# A nanobody against a Pseudomonas Ig-like domain-containing protein

The nanobody covers a strand and an adjoining loop on an Ig-like domain-containing protein from Pseudomonas. This surface offers a nonpolar patch of valine and prolines, a cluster of glutamates, and exposed backbone.

Target sequence: MMKIRAMAYVLFALTLPMLCTPVQAATWQICRMQLRILDVLKQPYPQLQARIEKVSPASPTVECPEEGTTMTFTPETPDYQSTLPRRQWPRKGQSAQVNYRYLDGVCKGDGNSYACRIKHYPLGGQ

Starting nanobody: QVQLVESGGGSVQAGGSLRLSCAASGSTSDIRYMAWFRQAPGKGREGVAVISKSTYEADAVKGRFTISQDNAKNTLYLQMNSLKPEDTAMYYCAAKVRTGGYTKYFSPSSYDYWGQGTQVTVSS

The predicted pose of the binder on its target:
């Protein structure tokens, strides 16, 4: 019967376009920061202490550390895959650029899920 | 604690210029950031430019608008050049006095004090 075929065709057409929604991958949120190195802390493990002199957010929605504040961090290689070797660390009084980045996601522990933020501190060459 | 009063809005032909001012009074030494936002009819409030020790202009106005301030007069400025009809909006001055260690510079929710707004109308 022609009406039954038309109804089936309409239902099929409605399900195809409405079910094809893109899944948005999480993306790194980036703040380009100009720092002044204040000290190299050794305890409990080596870290740089720096004053944040300039912050350039990469997008309007990114959450960046505030200019004029002090931060501590372990500097990483530009690809943020490993800690920067100690001989390559900037020294007290030097300027450095960090391409601070974070990714919000879900972490798991002890059978539970919870919101978490992964942070990286790669030194930039610029 | 902080009061903000905008001025300098008005009507201008496309290609023209305007300079907005925002006078800050009260506990102005507590201000960490100041910004200009705008809101066109039927649109959300959007960030235009932000100033602290550095300046940041939104991509839509970069090269045309310049944010600046006169600390001695507690006055924030927005120099608007090469105005376009799409720049037509109510312009708001905003100030952030709190520090939470992190901020979204172009988010209205990051700012604690707001002015009443000044209208800018750009005709074709």
């Amino acid at each position: 019967m022609m009406k039954i075929r038309a109804m089936a065709y309409v239902l099929f057409a409605l399900t195809l376009p409405m079910l094809c929604t893109p899944v948005q991958a999480a993306t790194w949120q980036i703040c380009r920061m100009q720092l002044r190195i204040l000290d190299v802390l050794k305890q409990p493990y080596p870290q740089l202490q720096a004053r944040i002199e300039k912050v350039s957010p990469a997008s309007p929605t990114v959450e960046c550390p505030e200019e004029g504040t002090t931060m501590t961090f372990t500097p990483e290689t530009p690809d943020y895959q490993s800690t920067l070797p100690r001989r390559q660390w900037p020294r007290k009084g030097q300027s450095a650029q960090v391409n601070y980045r974070y990714l919000d996601g879900v972490c798991k522990g002890d059978g539970n899920s919870y919101a978490c933020r992964i942070k990286h501190y790669p030194l930039g060459g610029q | 604690q902080v009061q903000l009063v905008e001025s300098g809005g008005g009507s201008v032909q496309a290609g023209g210029s305007l300079r907005l001012s925002c006078a800050a009074s009260g506990s102005t030494s507590d201000i960490r950031y100041m910004a200009w936002f705008r809101q066109a009819p039927g649109k959300g409030r959007e960030g235009v430019a932000v100033i602290s020790k550095s300046t940041y202009e939104a991509d839509a106005v970069k090269g045309r608008f310049t944010i600046s301030q006169d600390n001695a007069k507690n006055t924030l400025y927005l120099q608007m050049n090469s105005l376009k009809p799409e720049d037509t909006a109510m312009y708001y001055c905003a100030a952030k006095v709190r520090t939470g260690g992190y901020t979204k510079y172009f988010s209205p929710s990051s700012y604690d004090y707001w002015g009443q707004g000044t209208q800018v109308t750009v005709s074709s």

All structures and binding effects described here are computed, not measured. Residues are numbered sequentially along each chain, not by an antibody scheme.

At the start, the binder's CDR3 loop runs along target residues Pro60 to Glu66, while CDR1 and CDR2 gather around Glu66 and Glu67. Every swap is made in the binder and judged against the baseline, the best design so far.

## Tyr105 to Lys, Phe106 to Leu

In CDR3, Tyr105 rests against the target's Val55 and Pro57, and Phe106 against Pro60. Per the model, the swaps probably impair recognition of the target. No reliable pose emerges, perhaps because flexible chains cover proline less well than aromatic rings do.

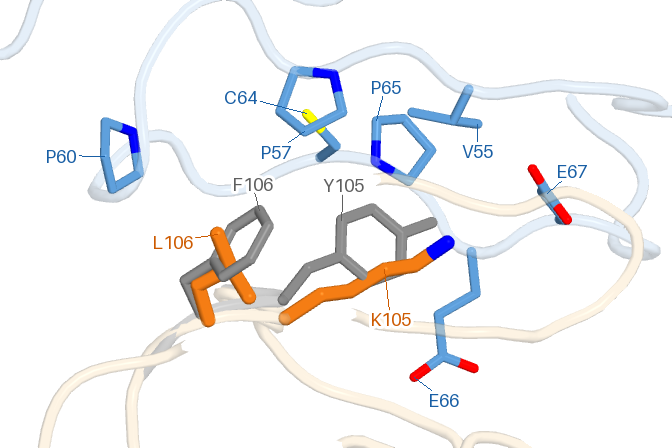
Tyr105 to Lys and Phe106 to Leu, overlaid on the baseline pose, with old side chains gray, new ones orange, and target residues including Val55, Pro57 and Pro60 blue. Here and below, any dashes link polar atoms that lie close in one sampled model; the text follows the consensus of the predictions, so the two can differ.

## Tyr105 to Glu, Phe106 to Trp

The same rings over the valine and prolines become an acid and a larger aromatic. Predicted affinity for this variant goes down. Its placement is uncertain; a charge on the nonpolar patch may be costly, though the tryptophan could also contribute.

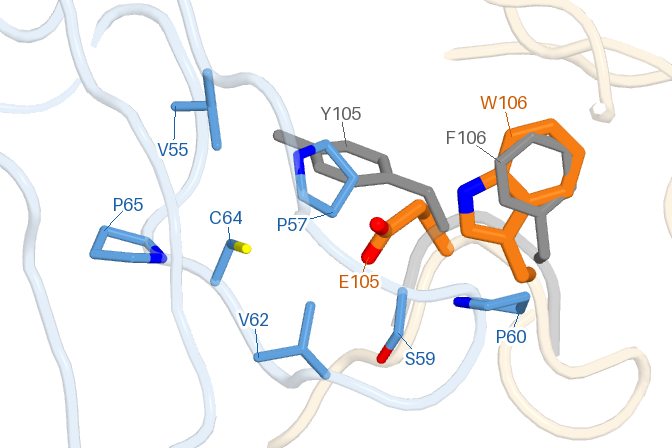
Tyr105 to Glu and Phe106 to Trp, overlaid on the baseline pose near target Val55, Pro57 and Pro60.

## Lys96 to Arg

Lys96 in CDR3 only grazes the target's Glu66. With arginine introduced, modelled affinity falls. No dependable pose results, and the contacts do not explain why a swap that keeps the charge should hurt.

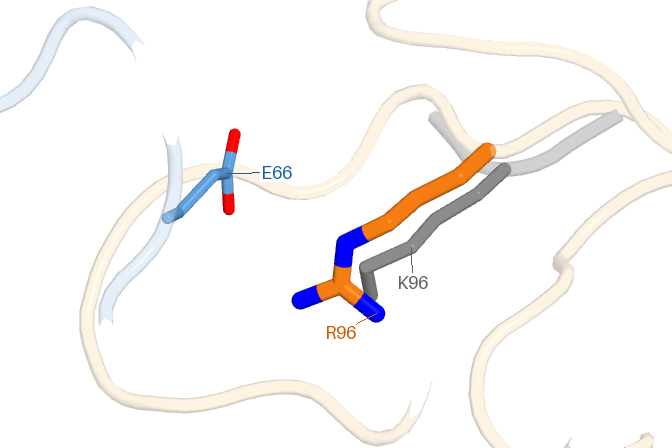
Lys96 to Arg beside target Glu66.

## Lys104 to Arg

Lys104 in CDR3 lies against the target's Glu63. Per the model, arginine probably leaves recognition about as it is, so the baseline keeps lysine. Arg104 makes a salt bridge with Glu63 and a hydrogen bond to the backbone of target Thr61, but it also approaches target Arg117, whose like charge may cancel the gain.

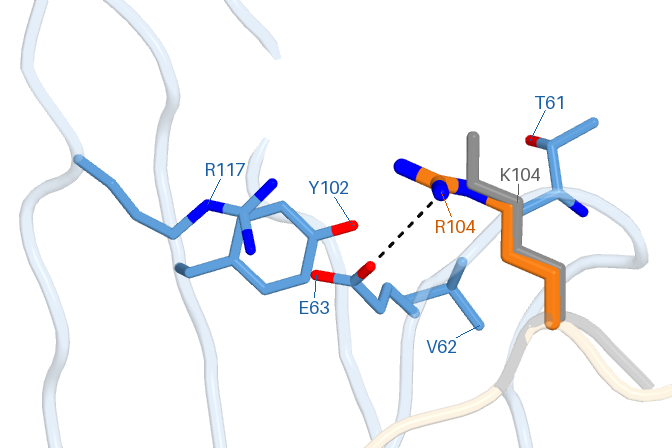
Lys104 to Arg among target Thr61, Glu63 and Arg117.

## Gly101 to Val

Gly101 in CDR3 forms a backbone-to-backbone hydrogen bond with the target's Glu66. Predicted affinity for the valine variant goes down. The model cannot settle on a pose, which suggests that this close approach needs glycine's small size or backbone freedom.

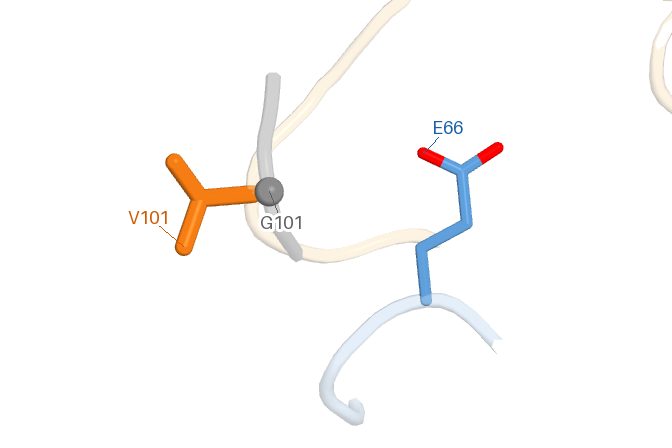
Gly101 to Val beside target Glu66.

## Tyr105 to Pro

Here Tyr105, which covers target Val55 and Pro57, changes alone. With proline introduced, computed affinity falls. No clear binding mode remains. Proline removes the aromatic ring and restricts the backbone, and either could unsettle CDR3.

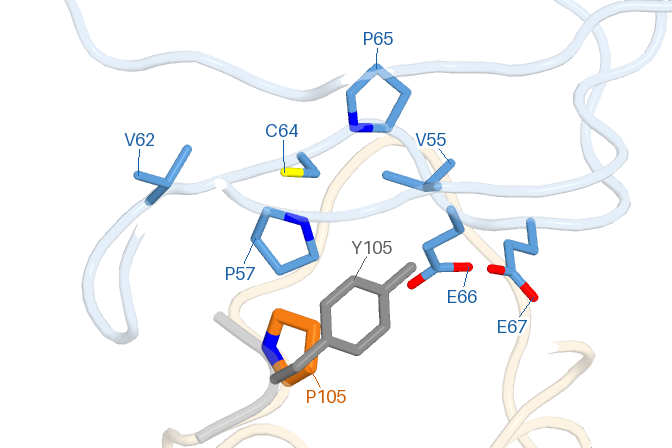
Tyr105 to Pro near target Val55 and Pro57.

## Ser52 to His, Lys96 to Arg, Thr103 to Ser

Ser52 in CDR2 hydrogen-bonds to target Glu67. In CDR3, Lys96 brushes target Glu66, while Thr103 leans on that glutamate and pairs with the backbone of target Cys64. Per the model, these swaps probably enhance recognition greatly, and the variant becomes the baseline.

Arg96 now forms a salt bridge with Glu66. Ser103 hydrogen-bonds to the same acid and keeps the Cys64 pairing, while His52 has no lasting target contact. The pose shifts: binder Lys53 gains a salt bridge with Glu67, Tyr56 reaches target Pro60, and Tyr105 pairs with that proline's backbone. Hydrogen bonds from binder Tyr33 to Glu67, and from Tyr56 to target Val55 and Glu67, are lost.

Since Arg96 alone is unfavorable, the benefit seems to depend on one or both of its companions, perhaps through the shifted pose.

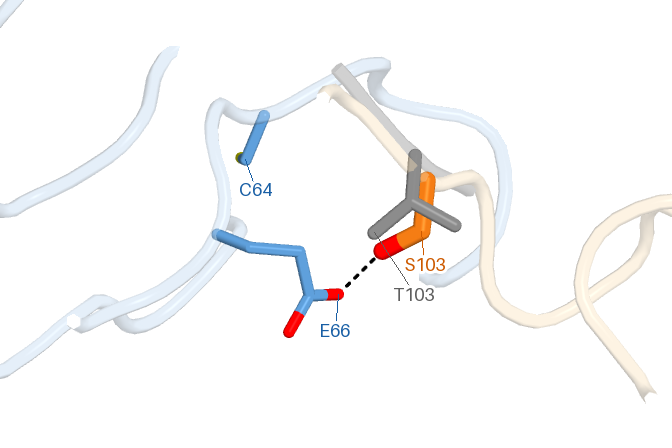
Thr103 to Ser beside target Cys64 and Glu66.

## Lys53 to His, Tyr105 to Met

Lys53 in CDR2 holds the salt bridge to target Glu67, and Tyr105 now sits on target Pro57 and Pro60. Predicted affinity for this variant goes down sharply. It has no trustworthy pose. Losing the ring over the prolines is a plausible cause, but the two swaps are not separated.

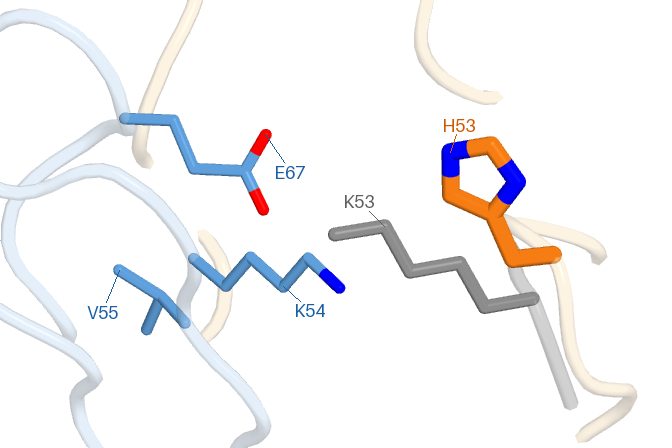
Lys53 to His, overlaid on the baseline pose near target Lys54, Val55 and Glu67.

## Tyr56 to His, Tyr105 to Glu

Both tyrosines, one in CDR2 and one in CDR3, press against target Pro57 and Pro60. With the swaps introduced, expected affinity falls steeply. The model finds no firm placement, possibly because smaller, more polar side chains make poor partners for proline rings.

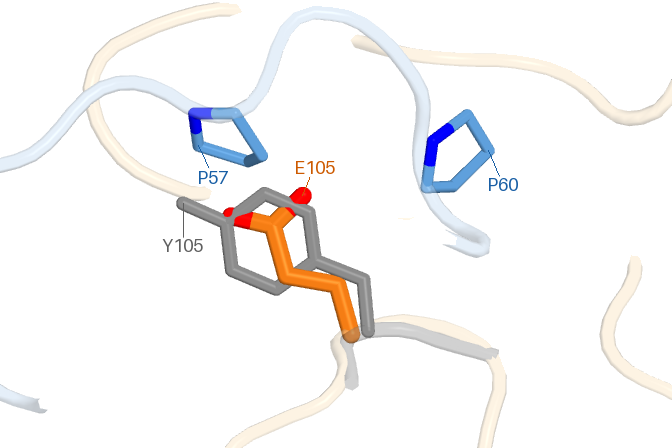
Tyr105 to Glu, overlaid on the baseline pose near target Pro57 and Pro60.

## Lys104 to Arg, Tyr105 to Trp, Phe106 to Tyr

Lys104 touches target Glu63, while Tyr105 and Phe106 cover the proline patch and hydrogen-bond to the backbone of target Pro60. Per the model, this set probably impairs recognition severely. The pose is unresolved even though positions 105 and 106 stay aromatic, so ring size and shape may matter too.

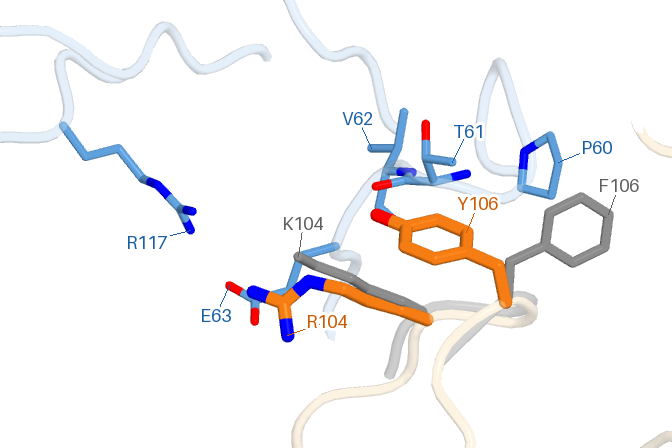
Lys104 to Arg and Phe106 to Tyr, overlaid on the baseline pose near target Pro60, Glu63 and Arg117.

## Ser103 to Ile, Lys104 to Arg

Ser103 hydrogen-bonds to target Glu66 and the Cys64 backbone, and Lys104 lies on target Glu63. Predicted affinity for this variant goes far down.

The pose shifts, and Ile103 keeps the backbone bond but loses the one to Glu66. Arg104 forms a salt bridge with Glu63, again close to target Arg117. Because arginine alone is neutral in the starting design, isoleucine's bulk is the likelier cause, though it is not tested alone.

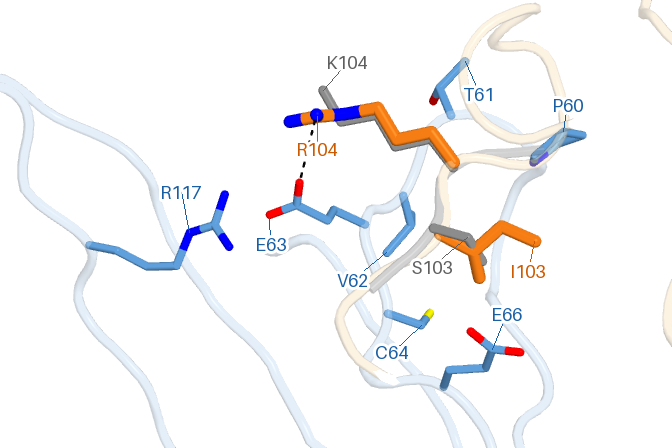
Ser103 to Ile and Lys104 to Arg among target Glu63, Cys64, Glu66 and Arg117.

## Tyr56 to Val, Tyr105 to Ile

The tyrosines on target Pro57 and Pro60 become branched aliphatic residues. With this pair introduced, modelled affinity falls a long way. No convincing pose appears, suggesting that hydrophobicity cannot replace the reach and flat faces of the rings.

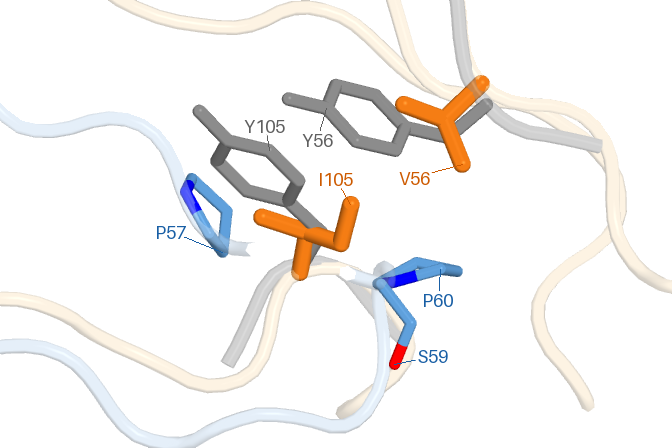
Tyr56 to Val and Tyr105 to Ile, overlaid on the baseline pose near target Pro57, Ser59 and Pro60.

## Gly101 to Pro

Gly101 still pairs with the backbone of target Glu66. Per the model, proline probably does great harm to recognition. The binder cannot be placed reliably. Proline lacks an amide hydrogen and stiffens the chain, either of which could disrupt the pairing.

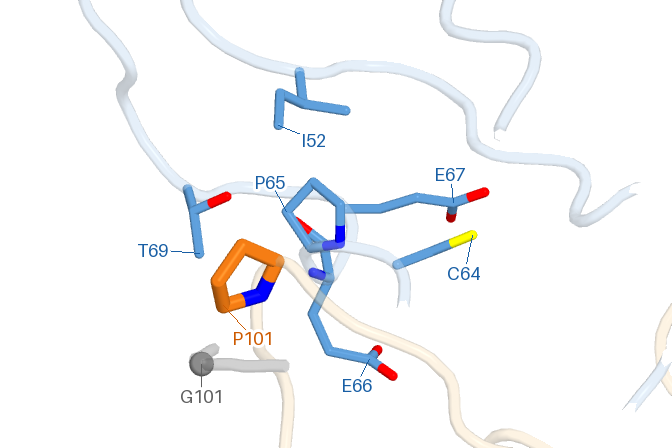
Gly101 to Pro, overlaid on the baseline pose near target Pro65, Glu66 and Glu67.

## Arg32 to Tyr

Arg32 in CDR1 forms a salt bridge with target Glu66. Predicted affinity for the tyrosine variant goes up, and it becomes the baseline.

Tyr32 lies against Glu66 and hydrogen-bonds to the backbone of target Glu67. Binder Arg98 also gains a bond to that backbone, and Thr99 gains hydrogen bonds to Glu66 as Ser103 loses its own. With Arg96 already balancing the charge on Glu66, a ring that helps enclose the acid may be worth more than another cation.

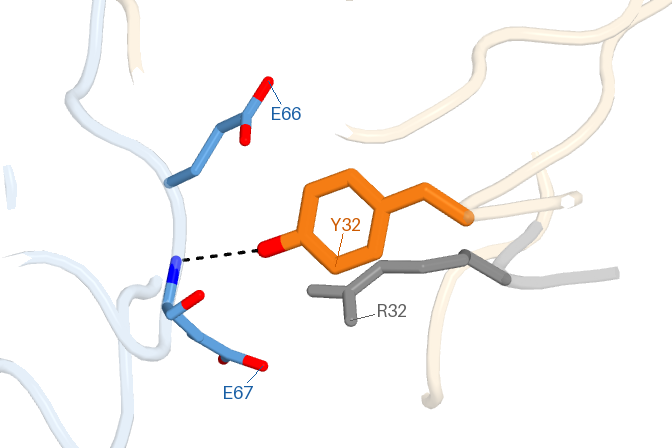
Arg32 to Tyr beside target Glu66 and Glu67.

## Gly101 to Ala

This swap adds a methyl group where Gly101 meets the backbone of target Glu66. With alanine introduced, computed affinity falls sharply. As with valine and proline, no secure pose is found, so the loop probably needs a shape or closeness that only glycine allows.

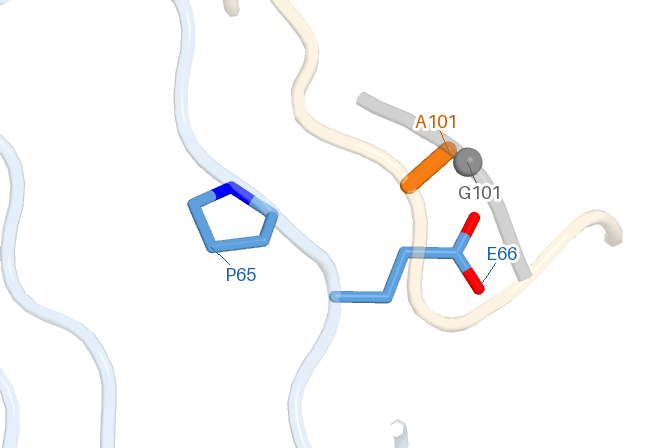
Gly101 to Ala, overlaid on the baseline pose near target Pro65 and Glu66.

## Lys53 to His, Lys104 to Arg

Lys53 forms its salt bridge with target Glu67, and Lys104 rests on target Thr61 and Glu63. Per the model, the swaps probably enhance recognition, and both are kept.

His53 hydrogen-bonds to Glu67 and nestles against it and target Lys54, where a largely neutral ring may fit better than another positive charge. Arg104 adds a hydrogen bond to the Thr61 backbone, despite nearby target Arg117, and binder Tyr56 gains one to the backbone of target Pro57. Neither swap is tested alone on this baseline, so the credit belongs to the pair.

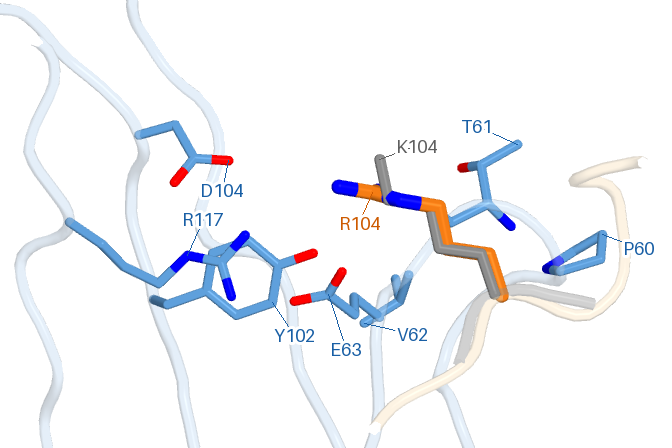
Lys104 to Arg among target Thr61, Glu63 and Arg117.

## The resulting design

This last variant is the best overall, with predicted binding far better than at the start. It carries Arg32 to Tyr, Ser52 to His, Lys53 to His, Lys96 to Arg, Thr103 to Ser and Lys104 to Arg.

Final nanobody: QVQLVESGGGSVQAGGSLRLSCAASGSTSDIYYMAWFRQAPGKGREGVAVIHHSTYEADAVKGRFTISQDNAKNTLYLQMNSLKPEDTAMYYCAARVRTGGYSRYFSPSSYDYWGQGTQVTVSS

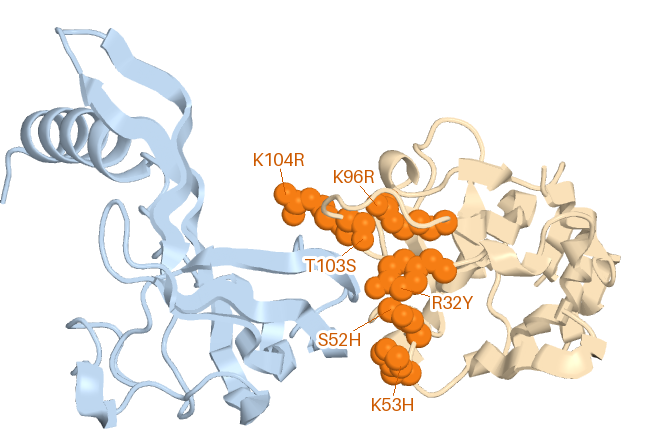
The whole final complex, with the target pale blue, the binder pale orange, and side chains that differ from the start as orange spheres.

## What the target wants from a binder

The predictions favor a CDR3 that pairs backbone to backbone with target Pro60, Cys64 and Glu66. That arrangement appears to need glycine at binder position 101 and probably a small residue such as serine at 103. Binder Tyr56, Tyr105 and Phe106 cover the Pro57 and Pro60 patch, and binder Tyr102, never varied, lies along target Glu63 to Pro65.

Around the target's glutamates, the predictions favor a mixture of charge, packing and hydrogen bonds: Arg96, Tyr32 and Thr99 at Glu66, His53 at Glu67, and arginine or lysine at 104 beside Glu63. Arg96, His53 and Arg104 appear in improved variants only alongside other swaps, so they may not transfer singly.

The changes to avoid are any side chain at 101, probably bulk at 103, and replacement of the rings over the prolines, since every variant lacking Tyr105 is predicted to bind less well.